User: The target is a pyridoxamine 5'-phosphate oxidase N-terminal domain-containing protein from a Chloroflexota bacterium.

Target sequence: MGEGRGLVHARLSPKEKRYLDRVRVCRIGTADRRGRPHVAPLCHAFDARSRTAYVATDGRTARNLRRRRTATLECDDYFEDWGRLRGIVAEVRARIVRRGPELDRAVQLLKKKFKQYRDYEFDDAIALRIKRVTSWGL

Starting nanobody, numbered sequentially: EVQLVESGGGVVQPGGSLRLSCAASGFEFNDYGLAWYRQAAGIERELIASITARGKNYYVDSVKGRFTISRDNSENTMYLQMNSLRAEDTGLYYCARPVLFPPSYAYWGQGTLVTVSS

Predicted starting complex, target first:
């Protein structure tokens, strides 16, 4: 595992940026105040320039992130040929985006990537700033 | 355990009004958005209106200005006020709680029938 400094390890390779932009479904690991873990799938839209994954989420994931802003984003693909397995694990820091140009951009990115969100209204989005990554098979 | 129960459907004349209710249970109502869908004979269900947890509304063009979606968080109930009803509004009306993954899946009620006829 890379034990480098956080800011140096936050630089994403071109392959990592491309994978985060393309991958459709990831999982997010969050914890409540007592440290109890929760894992849920999510759909994100990636902004490579700000190293931010935007998500719309609700329920326990959203509640946990309002209390503890550190979380883990995991994305992978499964193939029966294990030589093709690939993925990324990213430590992220969450920020709630409730209004303004950043919310408009987050919603625009999400609706562009996922036509299934086209008719939905969102109260907010969560900006997941990527801090550290480990990837394989990219 | 998620339950959504629609009521208030019936037969009305064109130009009339009707108010639908959706009683919800089995989840933290205040944390979720809700929606009304409609299904006419021979057609897939279509979204007609939605409301976020904080009350932001969305309407499809065909009902804008005629329908009003609302929610009462103290009663765990969503409403659809339908005015200036037209024959094309006839259908089975469903209350739904959309999920964010997969986006196409939702929890559904049983539906309440609205018939607009002269």

All structures and binding changes here are computed predictions, not laboratory measurements.

What does Y58I+F101Y do?

Advisor: The modelled interface holds level, so the starting design remains the parent. In CDR2, position 58 shifts from target D119 to E121. In CDR3, Y101 keeps target P41 but trades V25 and C43 for L42, while binder P102 picks up V25.

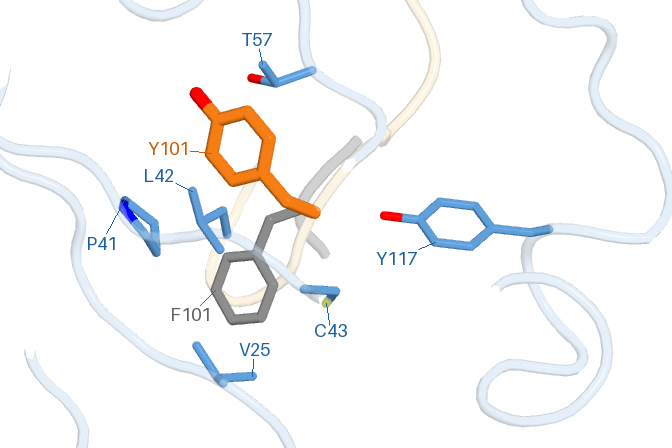
F101Y near target V25, P41, L42 and C43, with the old side chain gray, the new one orange and target residues blue. These views use one predicted model apiece and draw its polar contacts as dashes; the text goes by what most predictions agree on, which may be fewer bonds.

User: And T52K+P103W?

Advisor: This mutant rates about the same as the parent. K52 in CDR2 replaces a hydrogen bond to target D123 with a salt bridge, and position 103 in CDR3 moves from target Q116 to V25 and P41. Binder R54 and K56 lose hydrogen bonds, possibly cancelling any gain.

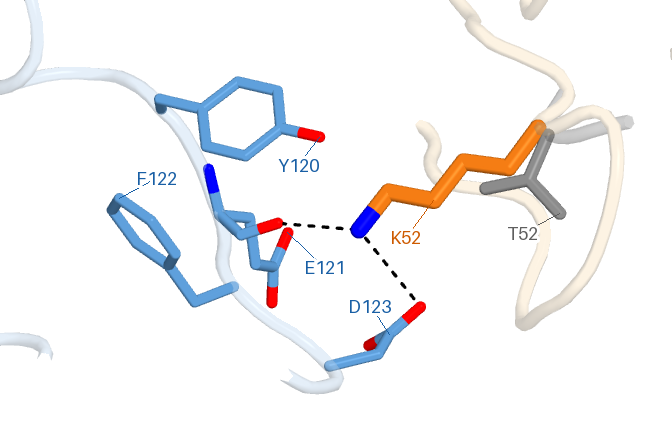
T52K near target Y120, E121 and D123, with the old binder overlaid on the new pose.

User: What about F101A?

Advisor: The modelled interface improves, making this mutant the parent. A101 rests against target P41 and L42, and binder P102 takes over the contact with target V25. The tyrosine mutant has these contacts too, so the advantage may lie in a small side chain fitting more easily.

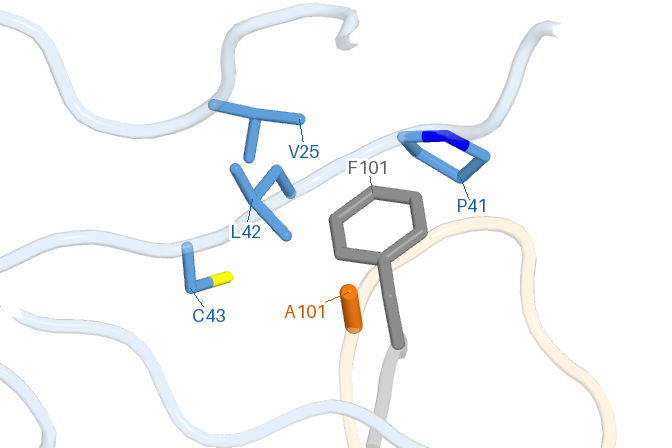
F101A beside target V25, P41, L42 and C43.

User: How does Y58K fare?

Advisor: The modelled interface is essentially unchanged. Lysine loses tyrosine's hydrogen bond to target D119 and lies along D119 and E121, forming no salt bridge with either acid.

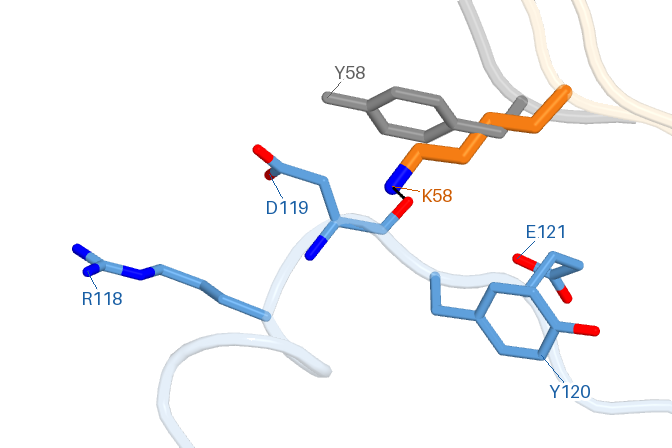
Y58K beside target D119 and E121.

User: And R54N, in CDR2?

Advisor: It makes little difference. Asparagine removes a positive charge near target R98 and still hydrogen bonds to target D123, which suggests that the repulsion costs little.

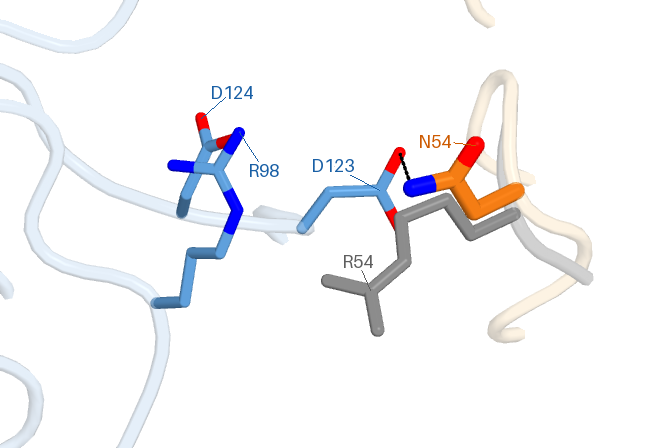
R54N with target R98, D123 and D124.

User: What happens with Y32F+A101L?

Advisor: The modelled interface deteriorates, and the parent stays. F32 in CDR1 still meets target D58 and G59, and L101 still meets target P41 and L42, so the contacts offer no explanation. Either the missing hydroxyl or the added bulk could be responsible.

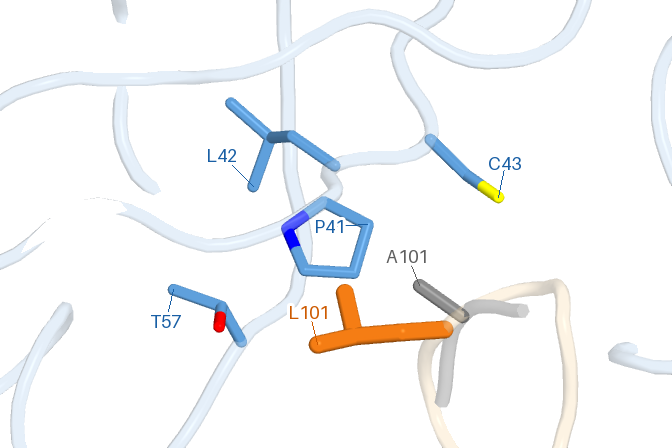
A101L beside target P41, L42 and C43.

User: What about E28D+P103G?

Advisor: The prediction holds steady. D28 in CDR1 turns a glancing contact with target R63 into a salt bridge, while G103 nearly lets go of target P41. The two may offset each other.

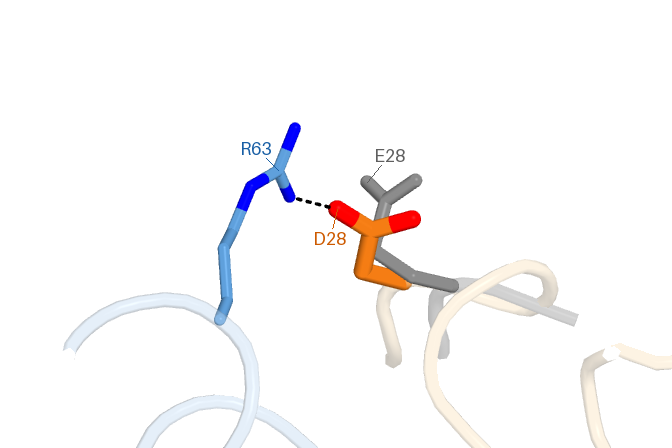
E28D with target R63.

User: And K56R+N57T, both in CDR2?

Advisor: The modelled interface neither improves nor deteriorates. R56 adds a salt bridge to target E121 and a hydrogen bond to the D123 backbone, while binder position 57 only grazes E121 either way. The extra polar contacts bring no evident benefit.

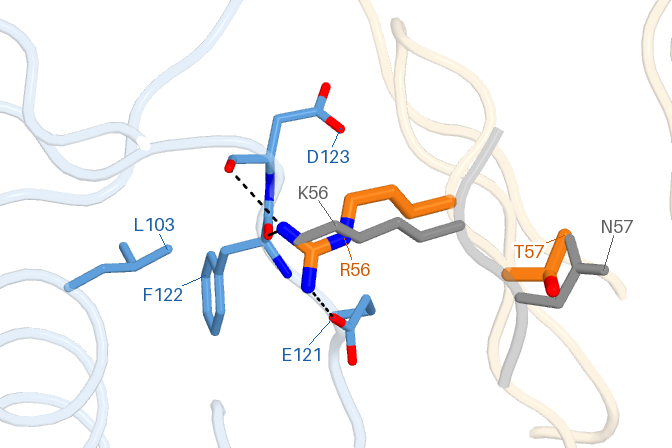
K56R+N57T near target E121, F122 and D123.

User: What does Y58R do?

Advisor: It comes out level with the parent. Arginine hydrogen bonds to the backbone of target D119 and gains a salt bridge with E121, but also approaches the target's positive K111, which may counter that attraction.

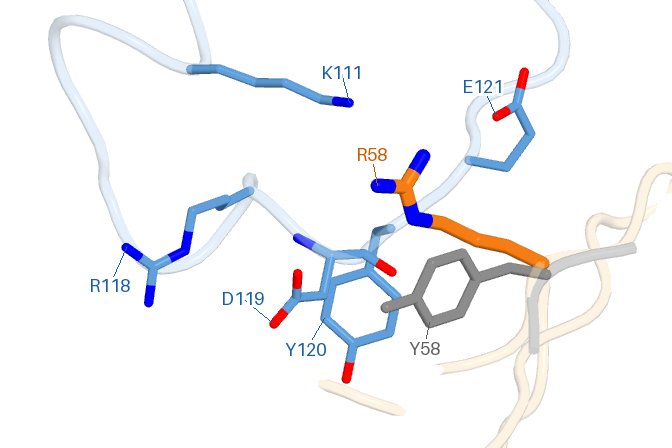
Y58R among target K111, D119 and E121.

User: And Y58G?

Advisor: Again the modelled interface hardly changes. Glycine gives up the contacts with target D119, while framework L47 reaches target Y120 amid other shifts. The tyrosine appears dispensable.

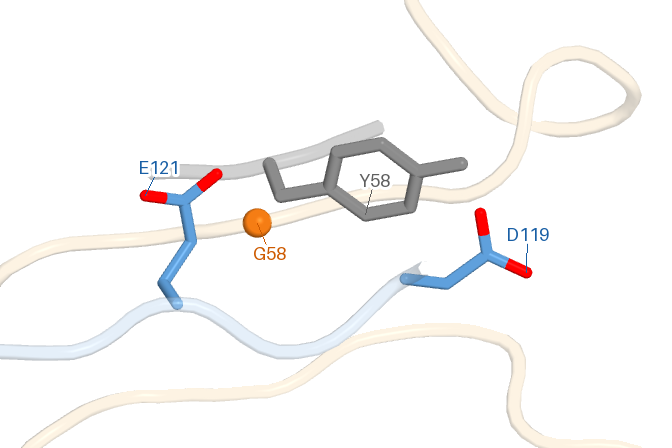
Y58G near target D119 and E121.

User: How about D31G, in CDR1?

Advisor: The outcome is neutral. The salt bridge to target R63 disappears, but binder E28 forms one instead, and G31 makes a backbone hydrogen bond with target G59. These replacements plausibly cover the loss.

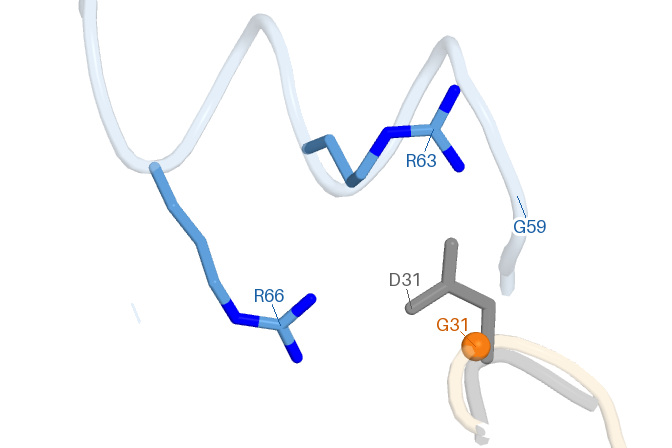
D31G near target G59 and R63.

User: What comes of Y58A+P102L?

Advisor: The modelled interface improves, and both substitutions pass into the parent. A58 loses the hydrogen bond to target D119, keeping only faint contacts. L102 in CDR3 covers target P41 as well as V25, and binder L100 extends to target A56 and F122. Better hydrophobic packing is a reasonable inference, though neither substitution is tested alone.

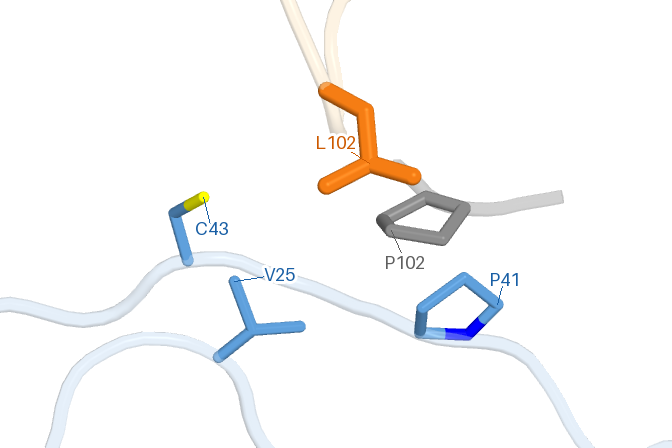
P102L near target V25, P41 and C43, with the old binder overlaid on the new pose.

User: And S50W, in CDR2?

Advisor: With tryptophan the modelled interface improves, so this mutant becomes the parent. Serine touches target Y120 and hydrogen bonds to the D119 backbone; tryptophan spans Y120 and E121 and bonds to the E121 backbone. Binder L100 and P103 also close in on Y120, suggesting that the large ring helps enclose this target tyrosine.

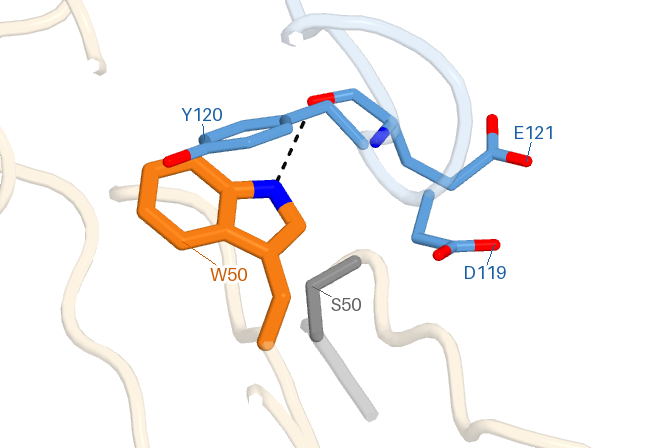
S50W beside target D119, Y120 and E121.

User: What about G33I, in CDR1?

Advisor: Here the modelled interface deteriorates. Glycine has no consistent contact, and isoleucine merely brushes target D58, Y120 and E121. That explains little, though a branched side chain might crowd its neighbours or strain the loop.

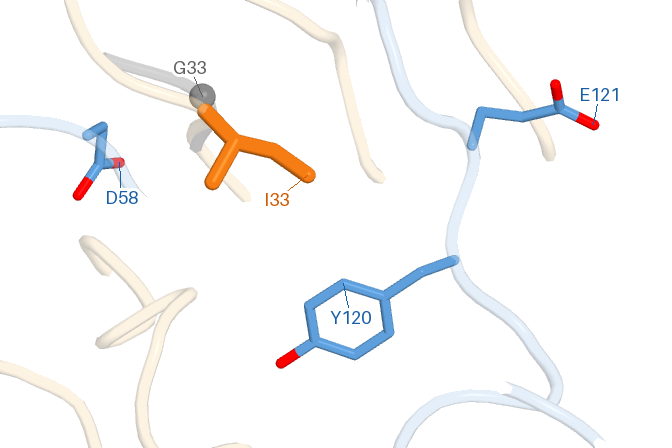
G33I near target D58, Y120 and E121.

User: How does L100D fare?

Advisor: The modelled interface deteriorates sharply. This CDR3 leucine nestles among target A56, T57, D58, Y120 and F122, its backbone bonded to Y117. Aspartate instead hydrogen bonds to target H38 and T61, and binder W50, A53 and A101 lose hydrogen bonds. Burying a charge in leucine's place is probably too costly, and new polar contacts from CDR1 do not compensate.

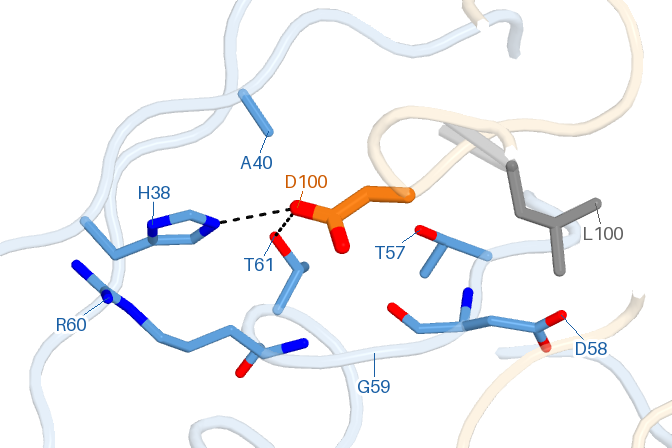
L100D near target H38, A40 and T61, with the old binder overlaid on the new pose.

User: And A53R+L102K?

Advisor: Relative to the parent, the modelled interface deteriorates. R53 in CDR2 keeps its backbone bond to target D123 and adds a salt bridge with D124, but K102 leaves target V25 and P41 and only skims Y117. Losing that hydrophobic contact is the likelier cause, although the pair is not separated.

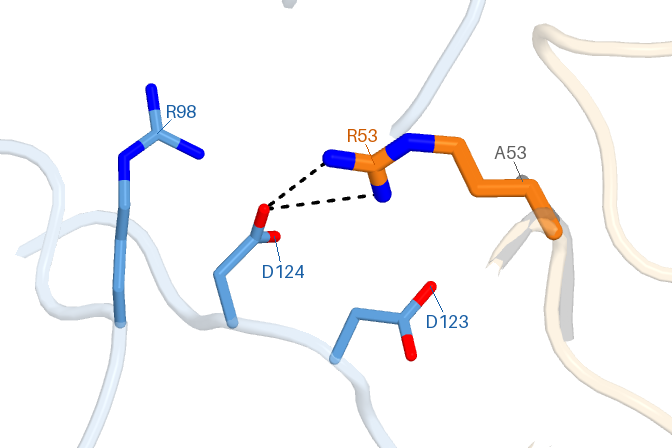
A53R near target R98, D123 and D124.

User: What does T52S do?

Advisor: The modelled interface stays much the same, and the parent keeps threonine. Serine preserves the hydrogen bond to target D123 but sheds the packing along E121, F122 and D123, so the methyl group seems to matter little.

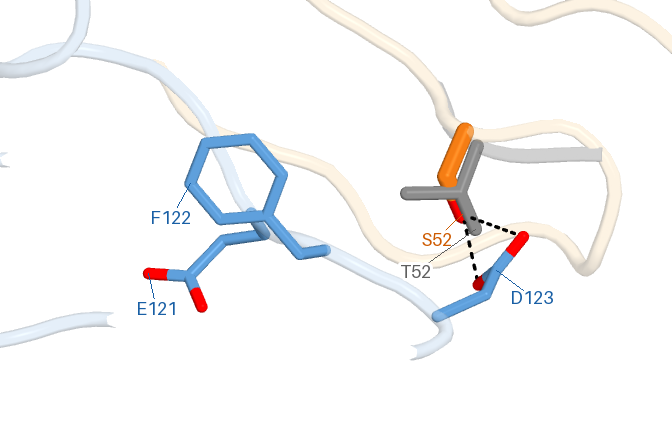
T52S beside target E121, F122 and D123.

User: Which design ranks highest overall?

Advisor: The one carrying S50W+Y58A+F101A+P102L. Its modelled interface is far better than the starting design's, and is predicted with moderate confidence.

Its sequence: EVQLVESGGGVVQPGGSLRLSCAASGFEFNDYGLAWYRQAAGIERELIAWITARGKNAYVDSVKGRFTISRDNSENTMYLQMNSLRAEDTGLYYCARPVLALPSYAYWGQGTLVTVSS

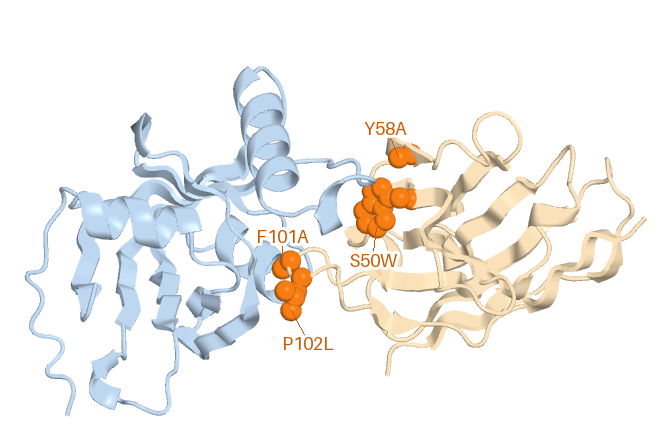
The final complex, with the target pale blue, the binder pale orange and side chains that differ from the start as orange spheres.

User: What does this target want from a binder?

Advisor: The predictions favor a hydrophobic CDR3 with bulk in particular places: leucine at 100 between the target's A56–D58 loop and Y120 and F122, a small residue at 101 against target L42 and C43, and probably leucine at 102 over target V25 and P41. They also favor a large aromatic at 50, joining binder P98, L100 and P103 around target Y120.

In CDR2, a hydroxyl at 52 and the backbone at 53 and 54 hydrogen bond to target D123, while position 58 tolerates many side chains. No mutant that introduces a salt bridge improves the modelled interface. The predictions argue most strongly against an acidic residue at 100, also against bulk at 33, and more tentatively against enlarging 101 or placing a charge at 102.